Sequence changes in a nanobody designed against a GYD domain protein

The target was a GYD domain-containing protein from Syntrophorhabdus aromaticivorans, and the binder was a 120-residue nanobody (VHH).

Target sequence: MPIYIMISTLTDEGRKTLKKHPDRIEEVNREIENMGAKVLAQYAVLGQYDFINILDAPNNEAIAKISIELGSRGTIQIVTLPAIPVDEFIEKWGT

Starting design: DVQLVESGGGLVQAGGSLGLSCAASGTTSTAVYMGWYRQAPGKQREMVATSLEGGMLTYADSAKGRFTISRDNAKNTVYLQMNSLKPEDTAVYYCNYIYLTKSLRFRDYWGQGTQVTVSS

Backbone model:
Amino acid sequence: MPIYIMISTLTDEGRKTLKKHPDRIEEVNREIENMGAKVLAQYAVLGQYDFINILDAPNNEAIAKISIELGSRGTIQIVTLPAIPVDEFIEKWGT
Amino acid sequence: DVQLVESGGGLVQAGGSLGLSCAASGTTSTAVYMGWYRQAPGKQREMVATSLEGGMLTYADSAKGRFTISRDNAKNTVYLQMNSLKPEDTAVYYCNYIYLTKSLRFRDYWGQGTQVTVSS
Repeated sequence: MPIYIMISTLTDEGRKTLKKHPDRIEEVNREIENMGAKVLAQYAVLGQYDFINILDAPNNEAIAKISIELGSRGTIQIVTLPAIPVDEFIEKWGT
Repeated sequence: DVQLVESGGGLVQAGGSLGLSCAASGTTSTAVYMGWYRQAPGKQREMVATSLEGGMLTYADSAKGRFTISRDNAKNTVYLQMNSLKPEDTAVYYCNYIYLTKSLRFRDYWGQGTQVTVSS
């Protein structure tokens, strides 16, 4: 089952919200968990993106629901990458 | 290999407190994710609280304000302090650890569970 790499960028409204309410990160994590995914790792990053989240999720449909729910608020833009561990990728390619 | 053992469950009156612990053996690594889950009879297992290695904590709405997750990495142990217990907190409580292996895979481990019964 693939891991998902959720990459997000704050909008101007998202920056204002986070500055006022930094505990919104926990609230978002709880919402993700309630939608059936686990937040396994979480980084605030520097550069063209603002956050990277590593998710364990059951399928693409669950990720799509999470992306629509979170992105529809106008505070973040999300790009999500399904990911395969490299040794698993190599193993499957050798069949 | 990695084994998880929960302890601290039991019978308690409503309004009371219990402390749960879950110790991991068979590894010297620190888990990237430690979580407490519970399952009441006839219900699906649900998240109660989680702790990321980086320090981020997450609580279910039903636990927020009453339960506290903490960890002791030196003892490879996660704790759940449960205060203001209610009959609806009655469940089998499970710990869940997730490790990142040297091959960059996530390995998921579960304990066998500890019963918590809250009497009215």

Structures and outcomes alike were computed rather than measured, with the effect of each change inferred from the predicted interface. Numbering runs sequentially along each chain and follows no antibody scheme. Target residues are marked as such, and all others belong to the binder.

The starting design lay across a target helix and the neighboring strands. On the helix, CDR2 placed M56 against target I25 and E26 and T58 against target N29 and R30, while Y59 made a backbone hydrogen bond to target E26. From the framework, M47 rested on target E33 and D61 formed a salt bridge with target R30, which also had the like-charged K64 nearby.

Y33 in CDR1 hydrogen-bonded to target E33 and lay over target K38 and L40, and L52 in CDR2 covered target V39 and L40. In CDR3, N96 and D108 engaged target K38, F106 sat on target I3, L40 and I54, and R105 reached target P85, D87 and E88.

Trial 1. R105K in CDR3 left predicted binding essentially unchanged. The arginine had lain along target P85, D87 and E88 and formed salt bridges with both acids, whereas the lysine kept only the contact with target P85. Those bridges apparently added little, as is common for charge pairs exposed to water. The starting design was kept.

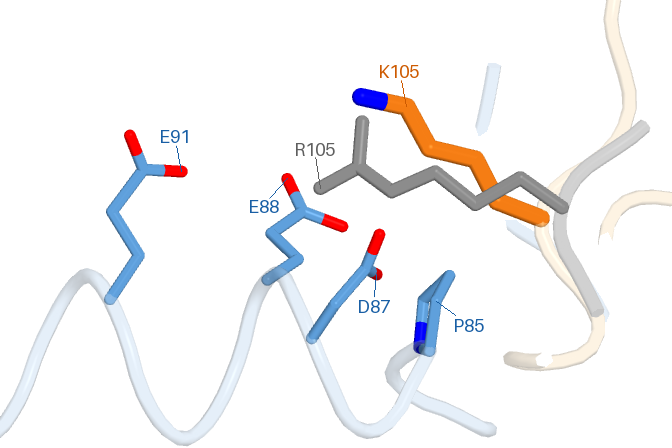
R105K near target P85, D87, E88 and E91, with the old side chain in gray, the new one in orange and target residues in blue. These views use one predicted model apiece and draw its polar contacts as dashes; the text follows the consensus of the predictions, so the two can differ.

Trial 2. With Y33V in CDR1, computed binding went down. The tyrosine had combined a hydrogen bond to target E33 with packing against target K38 and L40, and the valine variant could not be placed reliably on the target. Valine is short and has no hydroxyl, so it probably could fill neither role. Y33 stayed.

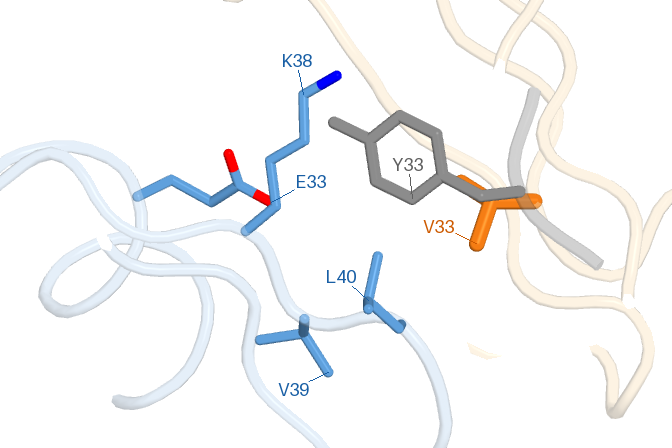
Y33V beside target E33, K38, V39 and L40.

Trial 3. Y33F, Y59F and R105Y together were computed to be unfavorable, and no dependable pose emerged. Phenylalanine at 33 kept the ring but lacked the hydroxyl for target E33, and tyrosine at 105 gave up the charge that paired with target D87 and E88. Y59 had bonded to target E26 through the backbone, which phenylalanine could in principle still do. The missing hydroxyl at 33 was a plausible cause, but was not tested alone. The set was dropped.

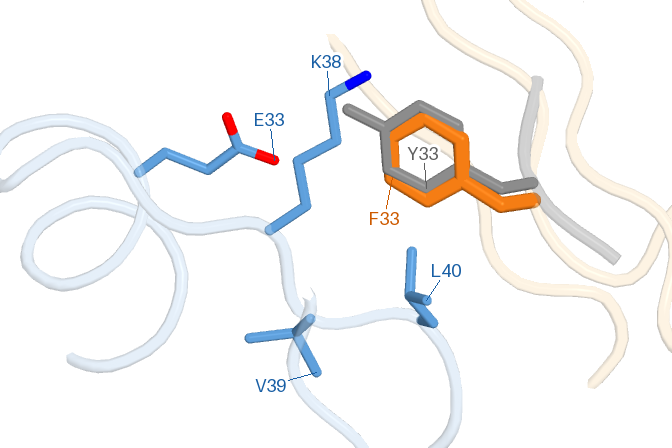
Y33F with target E33, K38, V39 and L40.

Trial 4. The CDR2 replacements L52V, T58N and Y59W reduced predicted binding and were discarded. The complex became too uncertain to read new contacts. Valine shortened the side chain covering target V39 and L40, asparagine replaced the compact threonine against target N29 and R30, and tryptophan added bulk near target E26. Any of these could have disturbed how the loop sat.

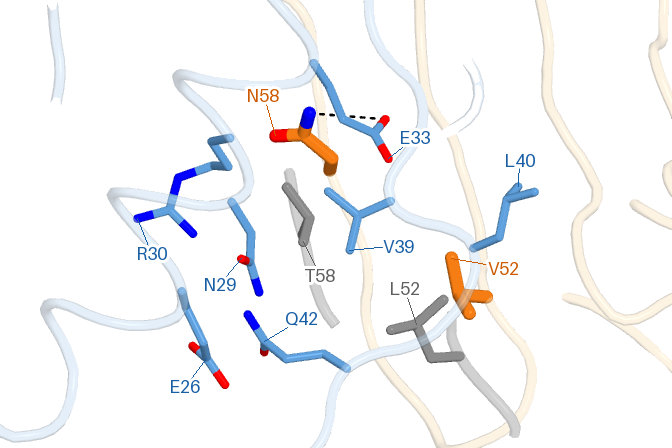
T58N and L52V facing target E26, N29, R30, E33, V39, L40 and Q42.

Trial 5. F106G in CDR3 improved predicted binding. The phenylalanine had covered the hydrophobic patch of target I3, L40 and I54, while the glycine made no lasting contact. Elsewhere in the loop, S103 gained packing against target V86 and R105 gained a salt bridge with target E91. A more flexible CDR3 may have settled differently enough to offset the lost ring. This became the best design so far, and G106 was carried forward.

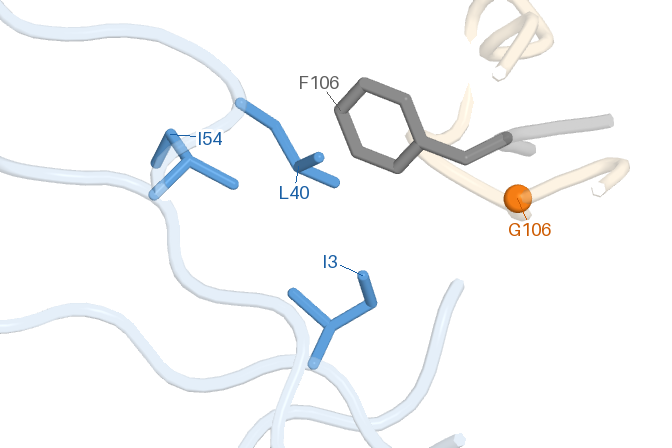
F106G over target I3, L40 and I54.

Trial 6. Computed binding fell with S29L and M34V in CDR1 plus T101V and S103P in CDR3. S29 and M34 had made no persistent target contact, and T101 only grazed target D87. S103 had touched target V86 and hydrogen-bonded to target D87, a bond that proline could not donate. With no reliable pose, that loss could not be separated from effects on the nanobody's own structure. None of the four was kept.

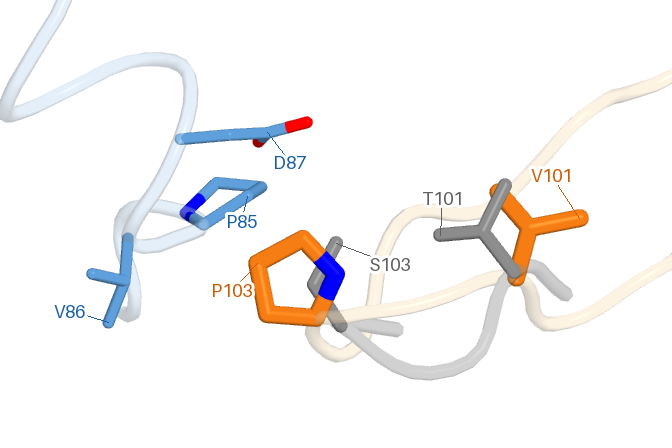
S103P and T101V near target P85, V86 and D87.

Trial 7. Y33I, L52F, T58V and S103I were computed to be strongly unfavorable, leaving the placement of the binder unresolved. The set removed hydroxyls at 33, 58 and 103, including those bonded to target E33 and D87. It also put a larger ring where L52 had fitted against target V39, L40 and Q42. Extra hydrophobicity may have been a poor trade on this partly polar surface, and the F106G design remained the best so far.

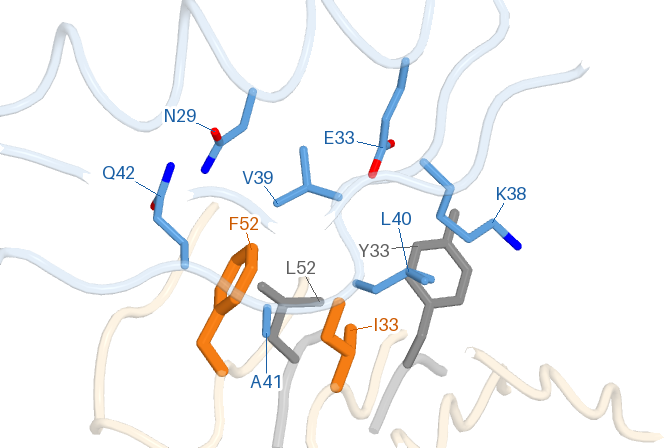
L52F and Y33I among target N29, E33, K38, V39, L40, A41 and Q42.

Trial 8. Predicted binding dropped sharply with T58G, Y59W, I98R and L100I, and the set was rejected. No trustworthy pose was obtained. Glycine removed the side chain lying on target E26, N29 and R30, and tryptophan enlarged its neighbor. In CDR3, I98 had rested on target L40 and L100 had just brushed it. Arginine at 98 would bring a positive charge to that nonpolar spot, close to target K38, which may have added to the penalty.

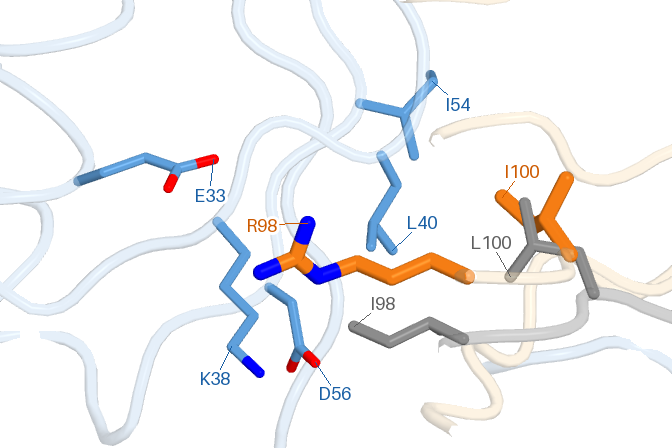
I98R and L100I near target E33, K38, L40, I54 and D56.

Trial 9. E53K in CDR2 made no appreciable difference to computed binding. Neither glutamate nor lysine held a contact with the target, which probably explains why reversing the charge was tolerated. Elsewhere, M47 picked up target R30 and S103 lost target V86. The replacement was not adopted in this trial.

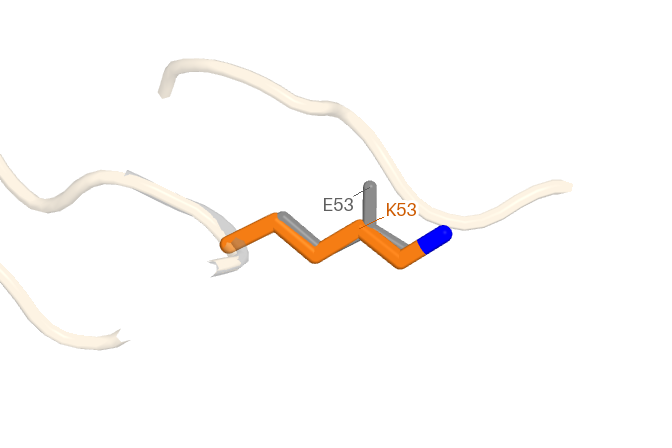
E53K, with no target residue close enough to be drawn.

Trial 10. The combination T28D, L52I, L100Q and S103P lowered predicted binding and was set aside. T28 had made no regular contact, and L100 had only skimmed target L40. Isoleucine at 52 moved the side-chain branch closer to the backbone, possibly spoiling the fit against target V39, L40 and Q42, while proline removed the hydrogen bond to target D87. The pose was too uncertain to distinguish these explanations.

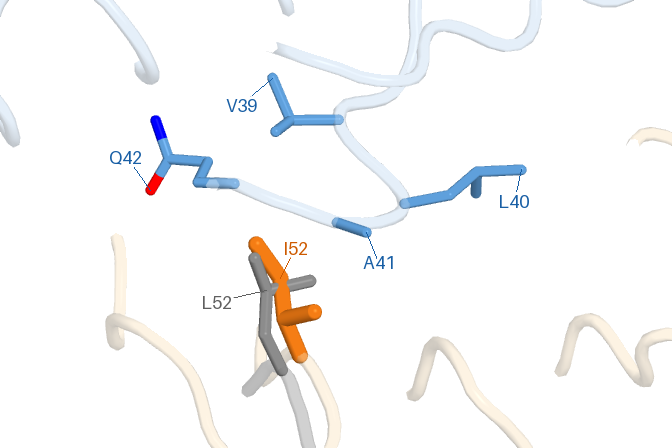
L52I opposite target V39, L40, A41 and Q42.

Trial 11. With L52V, L57R, N96W and I98Y, computed binding went down steeply and no well-defined complex remained. N96 had hydrogen-bonded to target K38 and I98 had lain on target L40, so two large aromatic rings may have crowded this strand. Valine also shortened the contact at 52, and arginine added charge at 57, which had only lightly touched target E26. The F106G design stayed in place.

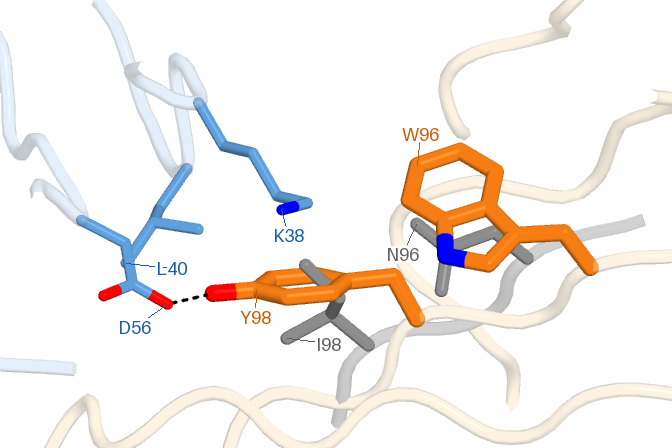
I98Y and N96W beside target K38, L40 and D56.

Trial 12. Y33H, L57F and Y59I were unfavorable in the computation and were not retained. Histidine can form hydrogen bonds, but it is shorter than tyrosine and might not reach target E33 while covering target K38 and L40. The other two replacements reshaped CDR2 where the Y59 backbone bonded to target E26 and R30. No credible pose was available to assign the loss.

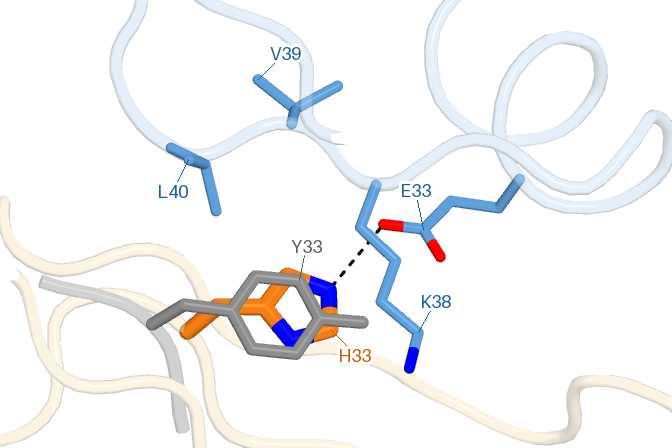
Y33H next to target E33, K38, V39 and L40.

Trial 13. L104F in CDR3 reduced predicted binding. Both leucine and phenylalanine made only glancing contact with target I3 and P85, so the larger ring gained no packing there. R105 lost its salt bridge with target E91, while M47 gained contact with target R30. These small shifts did not clearly explain the decline. L104 was kept.

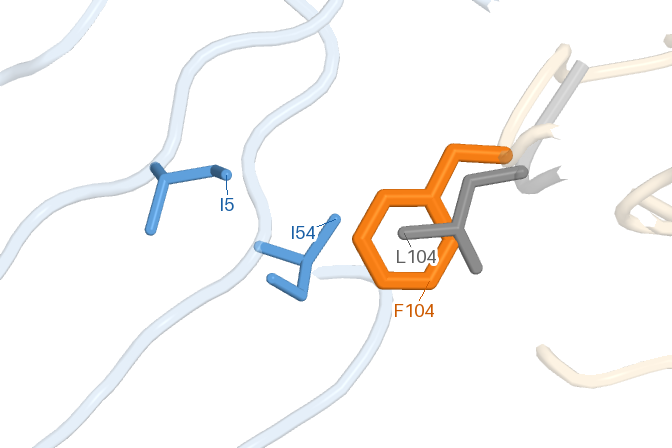
L104F near target I5 and I54.

Trial 14. T30I, L57I, Y59R and L100Q together greatly improved predicted binding. R59 kept the backbone hydrogen bonds to target E26 and R30 and added a salt bridge with target E26, a natural pairing for arginine. I57 grazed target E26 much as leucine had, and neither I30 nor Q100 held a target contact.

M47 gained target R30, while S103 lost its hold on target V86 and D87 and R105 lost target E91. The new salt bridge was the most visible gain, but its share was not isolated. All four replacements were carried into the new best design so far.

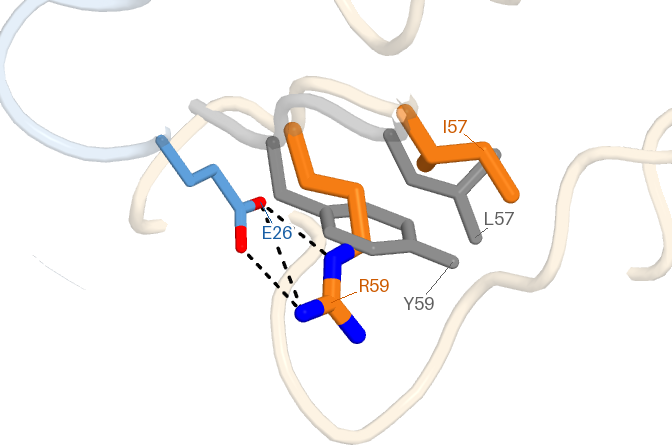
Y59R and L57I with target E26.

Trial 15. I57L, which restored the original residue, sent computed binding down sharply. Isoleucine had hardly touched target E26, whereas leucine settled against target N29 and V39, and T58 gained a hydrogen bond to the backbone of target E26. However, L52 lost target V39, and M56 lost target I25 and E26. Isoleucine, branched close to the backbone, probably helped hold CDR2 in a shape that let its neighbors pack. I57 was retained, having mattered in this background despite its minimal contact.

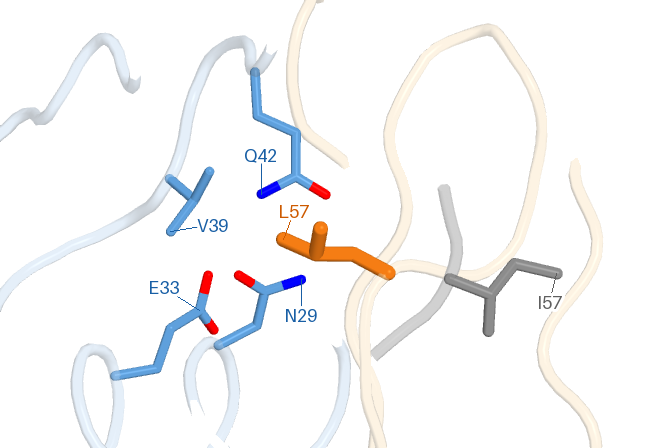
I57L near target N29, E33, V39 and Q42.

Trial 16. T58R was computed to be highly unfavorable. Threonine had nestled against target E26, N29 and R30, and with arginine the binder had no reliable placement. The long side chain probably did not fit against the helix, and its charge may have been repelled by target R30. Arginine had been part of a predicted gain one position away, but here T58 stayed.

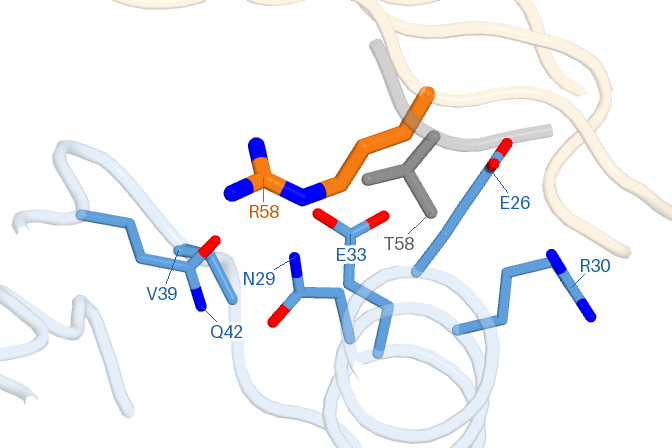
T58R among target E26, N29, R30, E33, V39 and Q42.

Trial 17. Y33N, R59P and T101N caused a large fall in predicted binding, and the pose was left undetermined. Asparagine at 33 lacked the reach and ring that had served target E33, K38 and L40. Proline at 59 removed both the charge and the backbone NH available to target E26. T101 had been only marginally in touch with target D87, so the first two replacements seemed the likelier causes. All three were dropped.

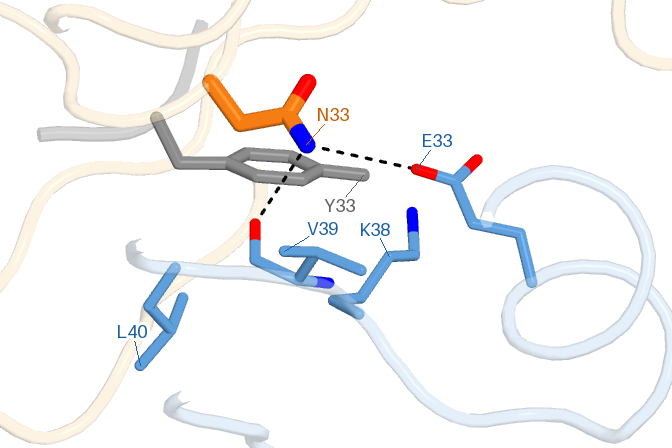
Y33N facing target E33, K38, V39 and L40.

Trial 18. After T101Y in CDR3, computed binding was about the same. Threonine had just reached target D87, and tyrosine made no consistent contact. The position appeared to lie at the rim of the interface, where extra bulk was tolerated but unused. The trial 14 design remained the best so far.

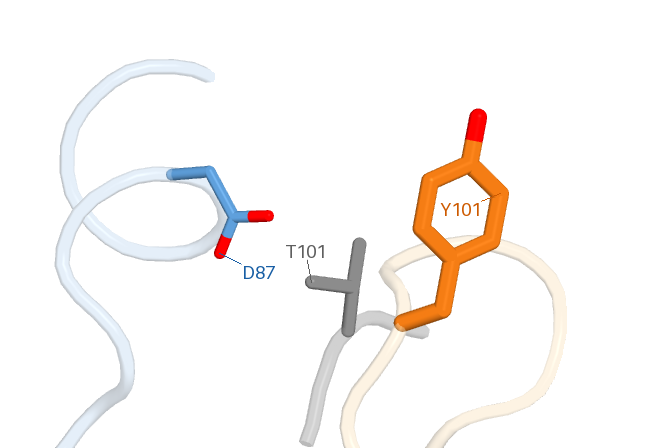
T101Y near target D87.

Trial 19. E53K, S103P and G106F together raised computed binding and were kept. The restored F106 again covered target I3, L40 and I54. P103 lightly touched target P85, where serine had no longer held a contact, and K53 stayed clear of the target. K102 now lay on target P85 and formed salt bridges with target D87 and E88. Meanwhile, I98 and D108 lost target K38, and D108 was no longer close to the like-charged target D56.

Proline may have stiffened CDR3 in a shape that suited both K102 and F106, although no single replacement could be credited. Removing F106 had been favorable in trial 5, and S103P had appeared in two unfavorable sets, so their effects may depend on the surrounding sequence.

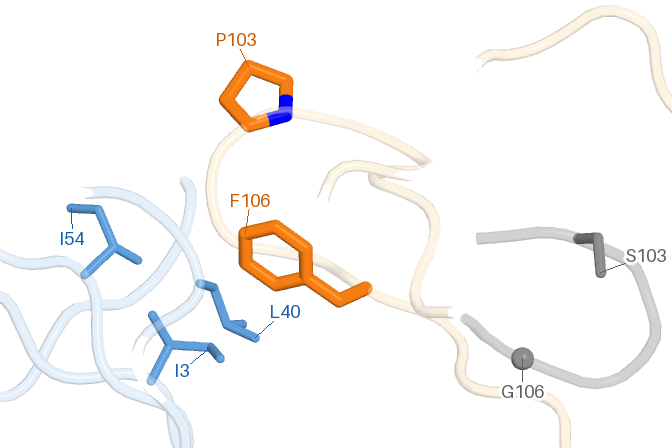
G106F and S103P with target I3, L40 and I54, the old binder laid onto the new pose.

The trial 19 design was the best overall. It differed from the start by T30I, E53K, L57I, Y59R, L100Q and S103P. Its predicted binding was greatly improved, although the modelled interface was only moderately confident.

Final design: DVQLVESGGGLVQAGGSLGLSCAASGTTSIAVYMGWYRQAPGKQREMVATSLKGGMITRADSAKGRFTISRDNAKNTVYLQMNSLKPEDTAVYYCNYIYQTKPLRFRDYWGQGTQVTVSS

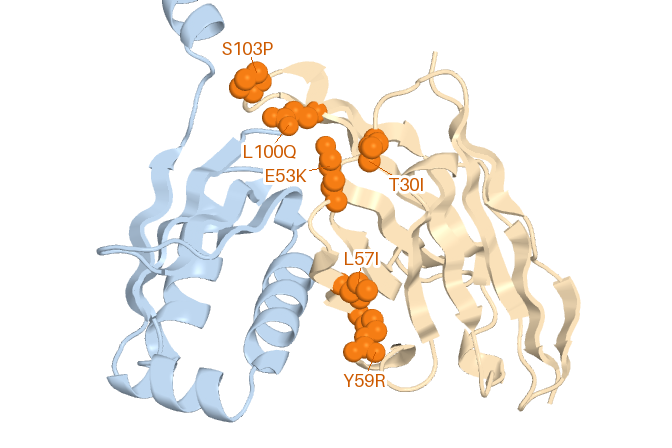
The whole final complex, with the target in pale blue, the binder in pale orange and side chains that differ from the start as orange spheres.

Along the target helix, the predictions favor a compact threonine at 58 against target E26, N29 and R30, with isoleucine at 57 apparently keeping M56 on target I25 and E26 and L52 on the adjacent strand. The best model also met charge with opposite charge, pairing R59 with target E26 and D61 with target R30, while Y33 and Y37 offered hydroxyls to target E33. Tyrosine at 33 also covered target K38 and L40, and every design that replaced it was predicted to bind less well.

On the strands, the favored design used nonpolar side chains: L52, I98 and F106 around target L40, and L104 against target I3 and I5. The small, polar N96 bonded to target K38. At the acidic edge, K102 and R105 paired with target E88, and K102 also with target D87, though individual salt bridges in this region appeared expendable. Positions 53 and 101 tolerated the changes tried, and the preference at 106 seemed to depend on context.

The predictions argue most directly against valine at 33, arginine at 58, phenylalanine at 104 and, in the later background, leucine at 57. Replacing L52, enlarging 96 or 98, and putting proline at 59 also look risky, although these were tested only in combination with other changes.